Engineer: Our nanobody covers a patch of loops, a helix and nearby strands on an acylphosphatase from Gammaproteobacteria.

The target is: MAAIIKKAIVKGRVQGVFYRASTREKALSLELCGYAKNLSDGSVEVLAQGEGDKVEELMQWLWTGSPASDVSAVTLLETVEEPGFTSFTTA

The starting binder is: EVQLVESGGGLVQPGRSLTLSCAASGFSVSTYTMGWYRQAPGKQRELVAAIFGDSPSYADSVKGRFTISRDNAKNSIYLQMNSLRPEDTALYYCAAEQELPNSEVYWGQGTQVTVSS

Predicted structure:
């Protein structure tokens, strides 16, 4: 399977609830690279790179998030950059 | 400098209770989301409990058995673990996260809990 990249913006109660850390743990279990980043408007930007069905699994999982989170929207964005990630980070 | 130091782990029999402690320095536990993660051998690390303000939350696997609490005067959080099961065997980590852009998640070194007869 070919590697793909997807990016999403996650909205809701998703900052200060370990959403980024939980996303990283899920991504690592799926052997994905990328990042989860807090944005100044209270949302979390998630980029995942890897095997296509694993990236899709993570994108569906974003609706679940961490136990303390309350996700109201997951919006896929058009990716405009190339792959270059060797790990999954938080920011 | 931020530090999180866990203590209170040990070997206990199934059905018994144990209290973990996490002492924080370099920040106030009242201003961060504090939490407990665990990692069993061969498993991914999972969040089991979190607290921000007076608002605790728990993973389904520990609801009704584990209680997270915060003591601002001691700058510490605790995890009361009741009705322990062998499946609760794991390395337990204290974690802290600030609700700010570009904030990091801080981790302690972990304290081992082993539930075995």

How do they meet?

Analyst: The target's loop residue Phe18 lies against binder side chains including Tyr37, Leu47 and Ala95. On the helix, target Arg20 and Glu25 form salt bridges with binder Glu97 and Arg45, respectively. Numbering is sequential along each chain, with no antibody scheme. All structures and binding effects here are predictions, and experiments might show otherwise.

Engineer: Take the binder edits Ser57 to Met, Ala95 to Trp and Ser103 to Trp. Ser57 touches target Ala68, Ala95 touches target Phe18, and Ser103 hydrogen-bonds to target Arg20. Does this variant outperform the start?

Analyst: No, it is predicted to underperform, with no reliable placement on the target. The tryptophans may be too bulky, but no edit can be singled out.

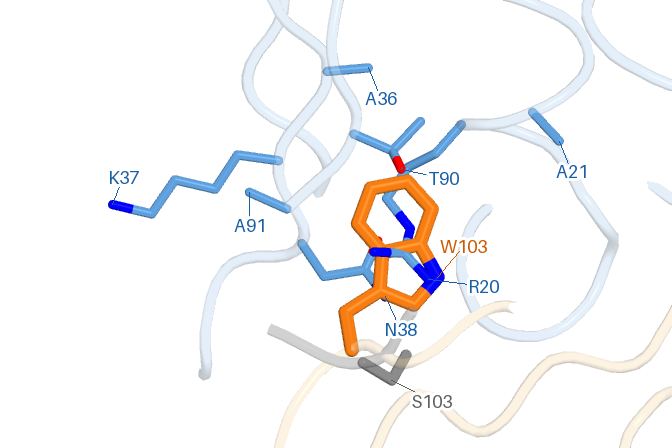
Ser103 to Trp is overlaid on the earlier pose near target Arg20 and Asn38, with the old side chain gray, the new one orange and the target blue. Dashes in these pictures mark polar contacts in a single prediction; some don't hold up in repeat predictions, and the text doesn't count them.

Engineer: Consider Thr33 to Leu, Glu97 to Ile and Glu99 to Gln. Thr33 contacts target Gly16 and Phe18, Glu97 bonds to target Phe18 and Arg20, and Glu99 touches target Gln15 and Gly16. Is this tighter or looser than the start?

Analyst: Looser in the prediction, and its pose is uncertain. Removing the charge that pairs with target Arg20 is one plausible cause.

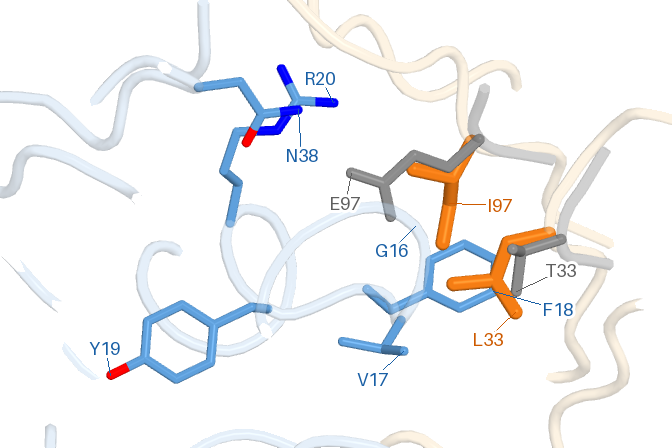
Glu97 to Ile and Thr33 to Leu are overlaid on the earlier pose near target Gly16, Phe18 and Arg20.

Engineer: Thr33, in CDR1, hydrogen-bonds to the backbone of target Gly16. What happens with Thr33 to Val alone?

Analyst: Predicted binding is roughly unchanged, so the start stays. Valine keeps the packing without that bond. Binder Glu99 now bonds to target Gly16, perhaps compensating, though contacts with target Gln15 and Asn38 are lost.

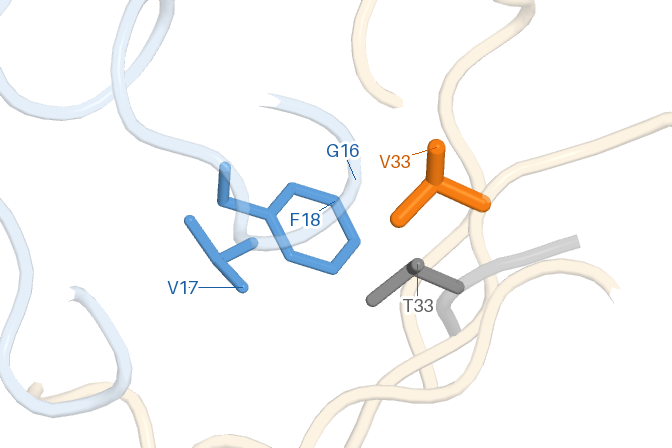
Thr33 to Val is shown beside target Gly16, Val17 and Phe18.

Engineer: In CDR3, Glu99 rests against target Gln15 and Gly16, and Pro101 against target Leu39 and Ser40. Is Glu99 to Gln with Pro101 to Gln harmful or helpful?

Analyst: Neither, the predictions suggest, and neither is kept. Both glutamines only graze the target, and binder Leu100 loses its bond to target Asn38. The contacts don't explain why this costs so little.

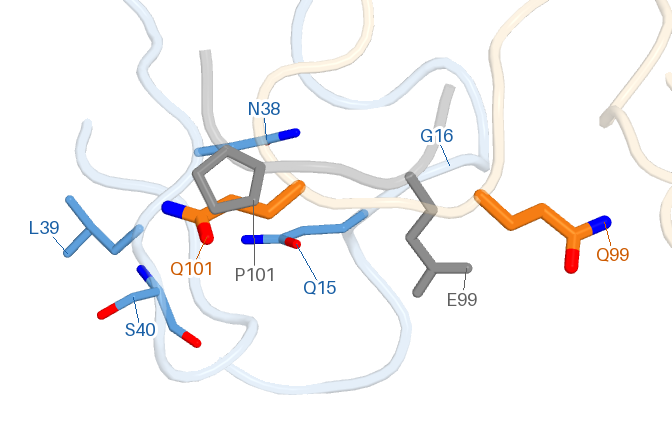
Pro101 to Gln and Glu99 to Gln are shown near target Gln15, Gly16, Leu39 and Ser40.

Engineer: Gly35 in CDR1 just brushes target Phe18. Does Gly35 to Phe outperform the start?

Analyst: No, its computed binding is weaker, with no dependable pose. The added ring may compete for the space that target Phe18 occupies.

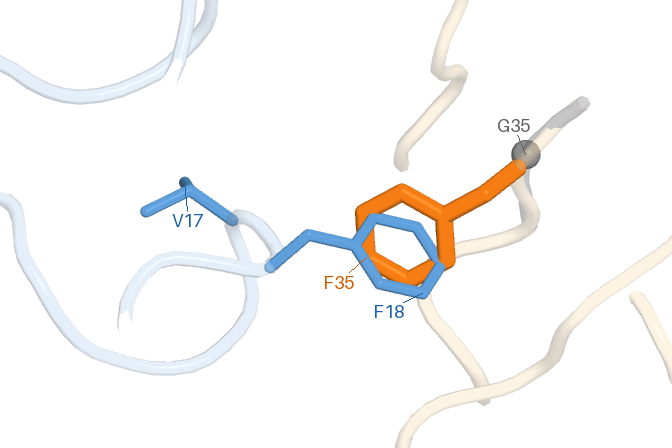
Gly35 to Phe is overlaid on the earlier pose beside target Val17 and Phe18.

Engineer: Take Thr33 to His with Pro101 to Asn. The threonine meets target Gly16 and Phe18, the proline target Leu39 and Ser40. Tighter or looser?

Analyst: Looser, as modelled, and the new contacts are uncertain. Histidine may fit poorly where the smaller threonine and valine sit, although the asparagine could contribute.

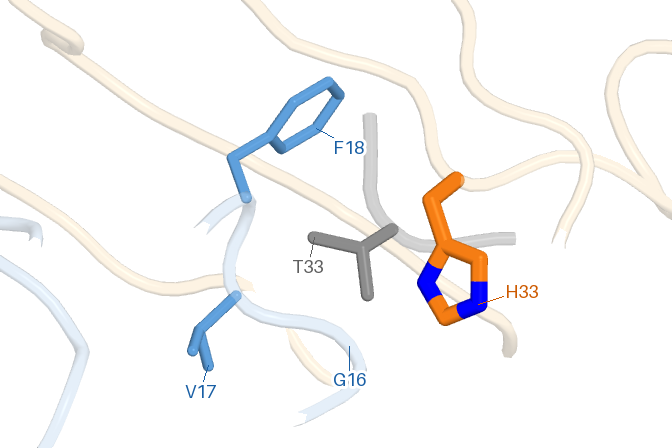
Thr33 to His is shown with target Gly16, Val17 and Phe18.

Engineer: Back at Gly35, on the fringe of target Phe18, what happens if we go with Gly35 to Tyr?

Analyst: Predicted binding gets weaker, and no convincing pose emerges. Both aromatic replacements fare poorly, suggesting too little room for a ring.

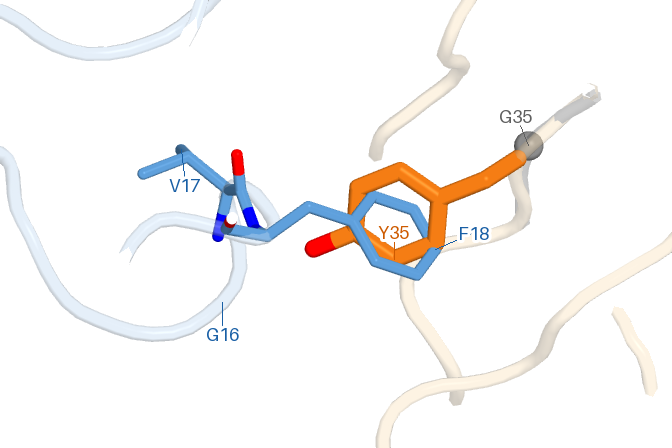
Gly35 to Tyr is overlaid on the earlier pose near target Gly16, Val17 and Phe18.

Engineer: Leu100 in CDR3 hydrogen-bonds through its backbone to target Asn38. Is Leu100 to Gly harmful or helpful?

Analyst: Very helpful in the prediction, making this the best design so far. Gly100 keeps that bond and adds one to target Gln15. Binder Glu97 gains bonds to the backbone of target Gly16 and Val17, and binder Tyr37 to target Ser22, though a few contacts go, including binder Ser103's side-chain bond to target Arg20. Glycine allows backbone angles that leucine disfavors, which probably lets the loop settle closer.

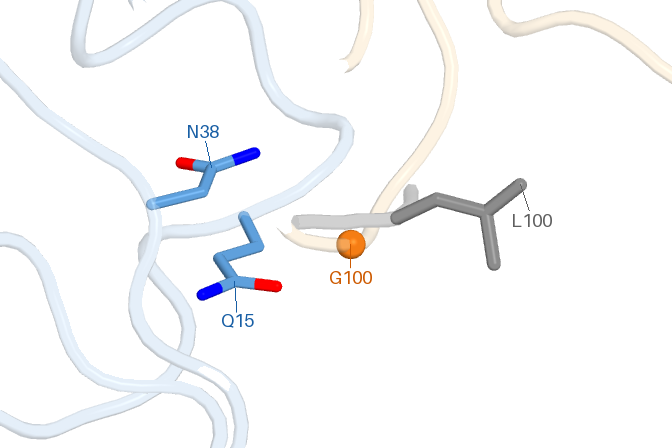
Leu100 to Gly is shown with target Gln15 and Asn38.

Engineer: Glu97 now bonds to the backbone of target Gly16, Val17 and Phe18 and pairs with target Arg20. Does Glu97 to Lys outperform the best design so far?

Analyst: No, it is predicted to bind far more weakly, without a settled pose. Lysine cannot accept hydrogen bonds from backbone amides, and its positive charge probably repels the arginine.

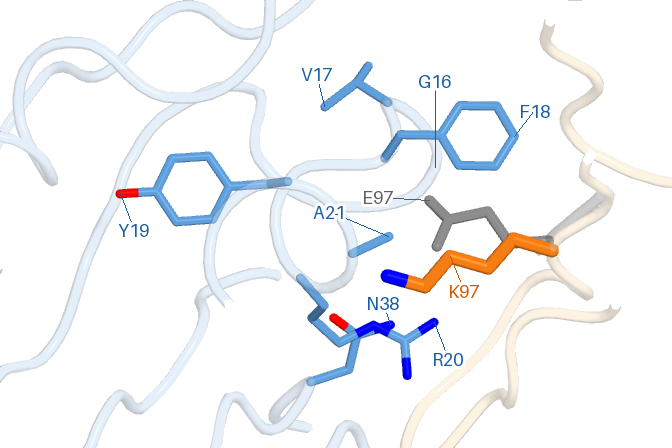
Glu97 to Lys is overlaid on the earlier pose near target Gly16, Val17, Phe18 and Arg20.

Engineer: Phe52 in CDR2 has no lasting target contact, and Asn102 in CDR3 skims target Ala91. With Phe52 to Ile and Asn102 to Gly, is binding tighter or looser?

Analyst: Tighter, by prediction, and both edits carry forward. Ile52 lightly meets target Gly16, Val17 and Ala68, while Gly102 still skims target Ala91. Such faint contacts explain little; a better fit or a freer loop could be responsible.

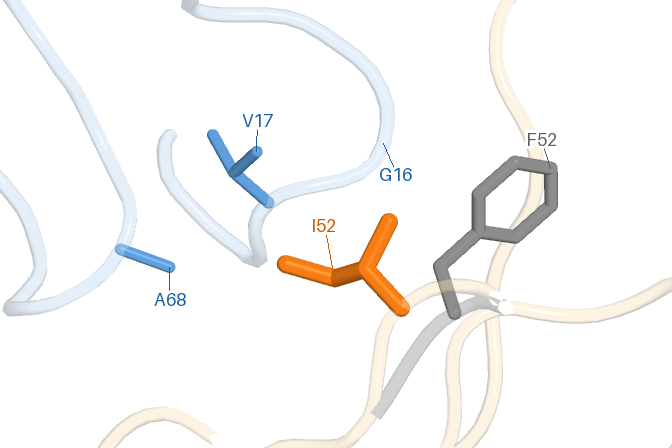
Phe52 to Ile is shown near target Gly16, Val17 and Ala68.

Engineer: Glu99 now lies against target Gln15. What happens with Glu99 to Leu?

Analyst: Computed binding gets much weaker. Leucine touches both target Gln15 and Gly16, so the contacts don't account for it. Since glutamine is tolerated in an earlier pair, this position may prefer a polar side chain.

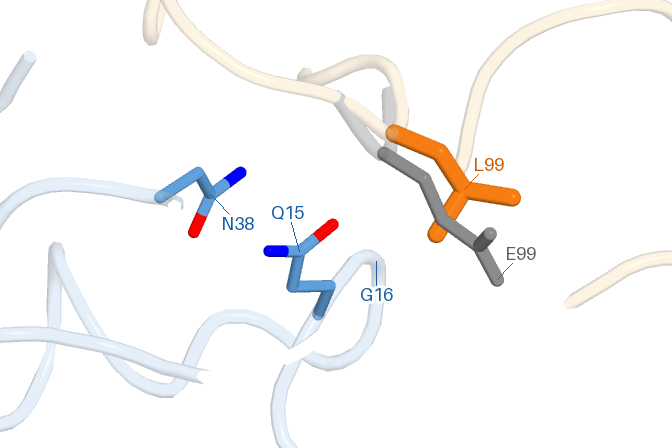
Glu99 to Leu is shown with target Gln15, Gly16 and Asn38.

Engineer: Val105 in CDR3 only grazes target Arg20, Ala21 and Thr90. Is Val105 to Thr harmful or helpful?

Analyst: Apparently neither, as modelled, so valine stays. The similarly shaped threonine settles against target Phe18 and Ala21, while binder Glu97 loses contact with target Gly16. These shifts may cancel.

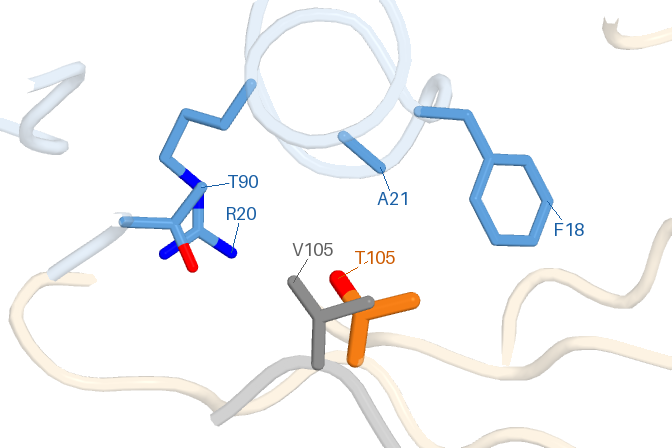
Val105 to Thr is shown among target Phe18, Arg20, Ala21 and Thr90.

Engineer: Glu97 holds the target's Gly16 to Phe18 stretch and Arg20, and Gly100 bonds to target Gln15 and Asn38. Does Glu97 to Met with Gly100 to Ser outperform the best design so far?

Analyst: No, it falls far behind in predicted binding. Methionine touches target Gly16 and Phe18 but makes no hydrogen bonds or salt bridge, and serine merely brushes target Arg20 and Asn38. Binder Tyr37 also lets go of target Ser22. Packing seems a poor substitute for this polar network, though the edits' shares are unknown.

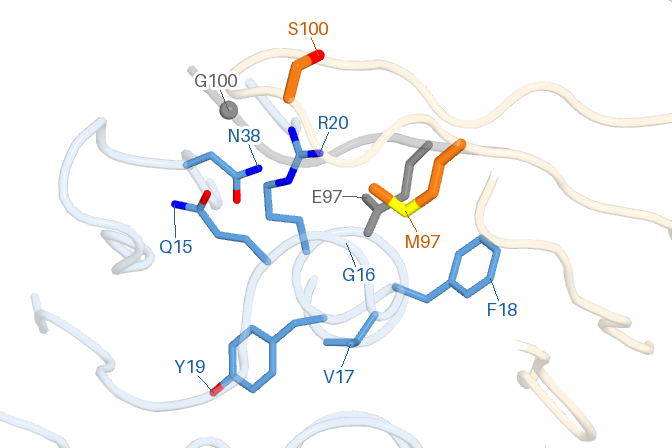
Glu97 to Met and Gly100 to Ser are shown near target Gln15, Gly16, Phe18, Arg20 and Asn38.

Engineer: Consider Ser57 to Lys, Gly102 to Asp and Ser103 to Thr. Ser57 touches target Ala68, Gly102 skims target Ala91, and Ser103's backbone bonds to target Arg20. Tighter or looser?

Analyst: Tighter in the prediction, and all three are kept. Thr103 adds a side-chain bond to target Arg20, which binder Gln98's backbone now also reaches, and binder Ala59 meets target Pro67. Lys57 still touches target Ala68, despite sitting near the positive target Arg13, and Asp102 remains peripheral. A better grip on the target's Arg20 may explain the gain, but no edit is isolated.

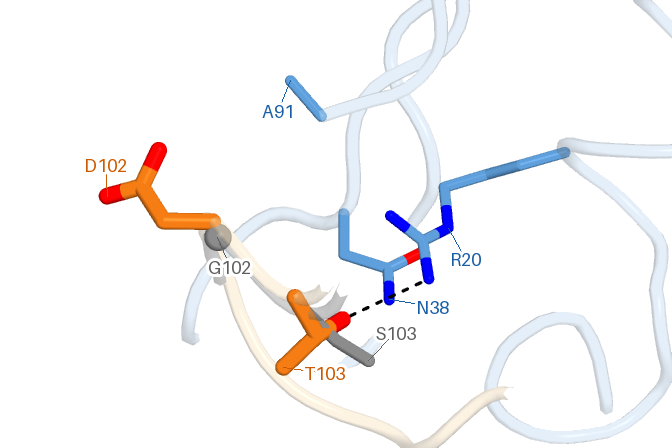
Ser103 to Thr and Gly102 to Asp are shown with target Arg20, Asn38 and Ala91.

Engineer: Ile52 now rests on target Val17, and Glu99 on target Gln15. What happens with Ile52 to Phe and Glu99 to Leu?

Analyst: Expected binding drops sharply. Phe52 finds no stable contact, Leu99 touches target Gln15 and Gly16, and binder Glu97 loses its bond to target Val17. The leucine is costly alone, so the phenylalanine's part is unclear.

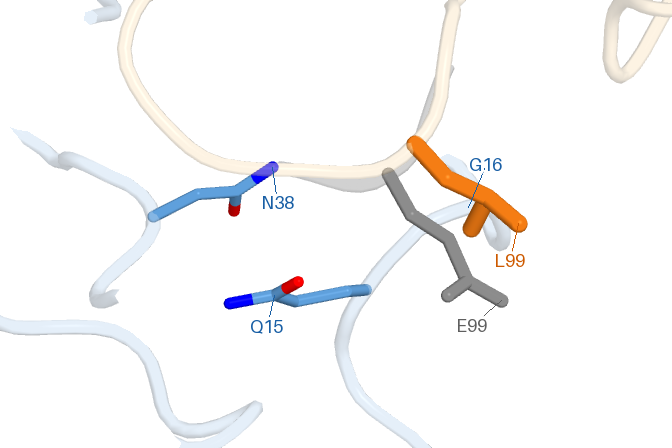
Glu99 to Leu is shown beside target Gln15, Gly16 and Asn38.

Engineer: Thr103 bonds to target Arg20 through backbone and side chain, while Ile52 touches target Val17. Is Ile52 to Phe with Thr103 to Pro harmful or helpful?

Analyst: Very harmful, according to the prediction. Phe52 only grazes target Arg13, and both position 103 and binder Gln98 lose their bonds to target Arg20. Proline lacks a hydroxyl and an amide hydrogen and restricts the backbone, so it plausibly disrupts this stretch, though both edits may matter.

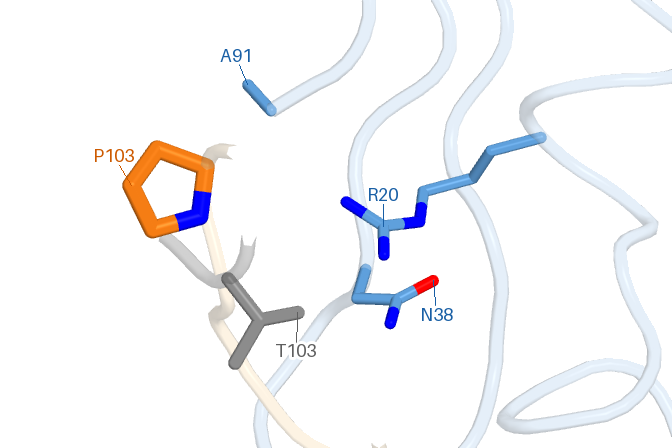
Thr103 to Pro is shown with target Arg20, Asn38 and Ala91.

Engineer: Lys57 touches target Ala68 near target Arg13, and Pro101 lies on target Ser40. Does Lys57 to Asn with Pro101 to Leu outperform the best design so far?

Analyst: No, it is predicted to underperform. Asn57 keeps the contact without the like charge, Leu101 meets target Leu39 and Ser40, and binder Thr103 gains a bond to target Asn38, while binder Ala59 leaves target Pro67. These contacts give no clear explanation.

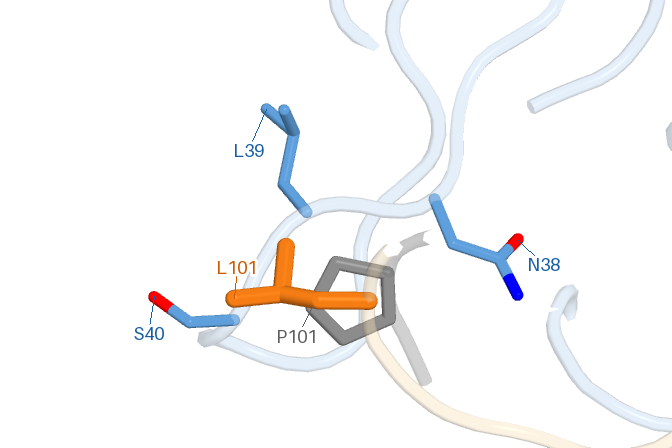
Pro101 to Leu is shown beside target Asn38, Leu39 and Ser40.

Engineer: Which design is best overall?

Analyst: The one carrying Phe52 to Ile, Ser57 to Lys, Leu100 to Gly, Asn102 to Asp and Ser103 to Thr. It is predicted to bind far better than the start, with a confidently modelled interface.

Its sequence is: EVQLVESGGGLVQPGRSLTLSCAASGFSVSTYTMGWYRQAPGKQRELVAAIIGDSPKYADSVKGRFTISRDNAKNSIYLQMNSLRPEDTALYYCAAEQEGPDTEVYWGQGTQVTVSS

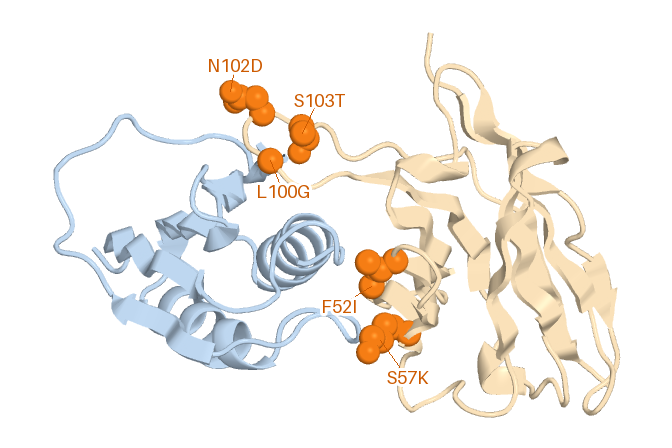
The whole final complex shows the target in pale blue and the binder in pale orange, with side chains that differ from the start as orange spheres.

Engineer: What does this target want from a binder?

Analyst: The predictions favor a polar CDR3: glutamate at 97 for the target's loop backbone and Arg20, a polar residue at 99, and glycine at 100 for backbone bonds to target Gln15 and Asn38. They also favor binder Thr103 against target Arg20 and binder Ile52 against target Val17, though these, like Lys57 and Asp102, are supported only in combinations.

Around target Phe18, they favor a pocket of binder Tyr37, Leu47, Ala50 and Ala95, with a compact threonine or valine at 33. Binder Arg45 supplies the positive partner for target Glu25. They argue against aromatic rings at binder position 35, lysine at 97 and leucine at 99, and less directly against nonpolar residues at 97 and proline at 103.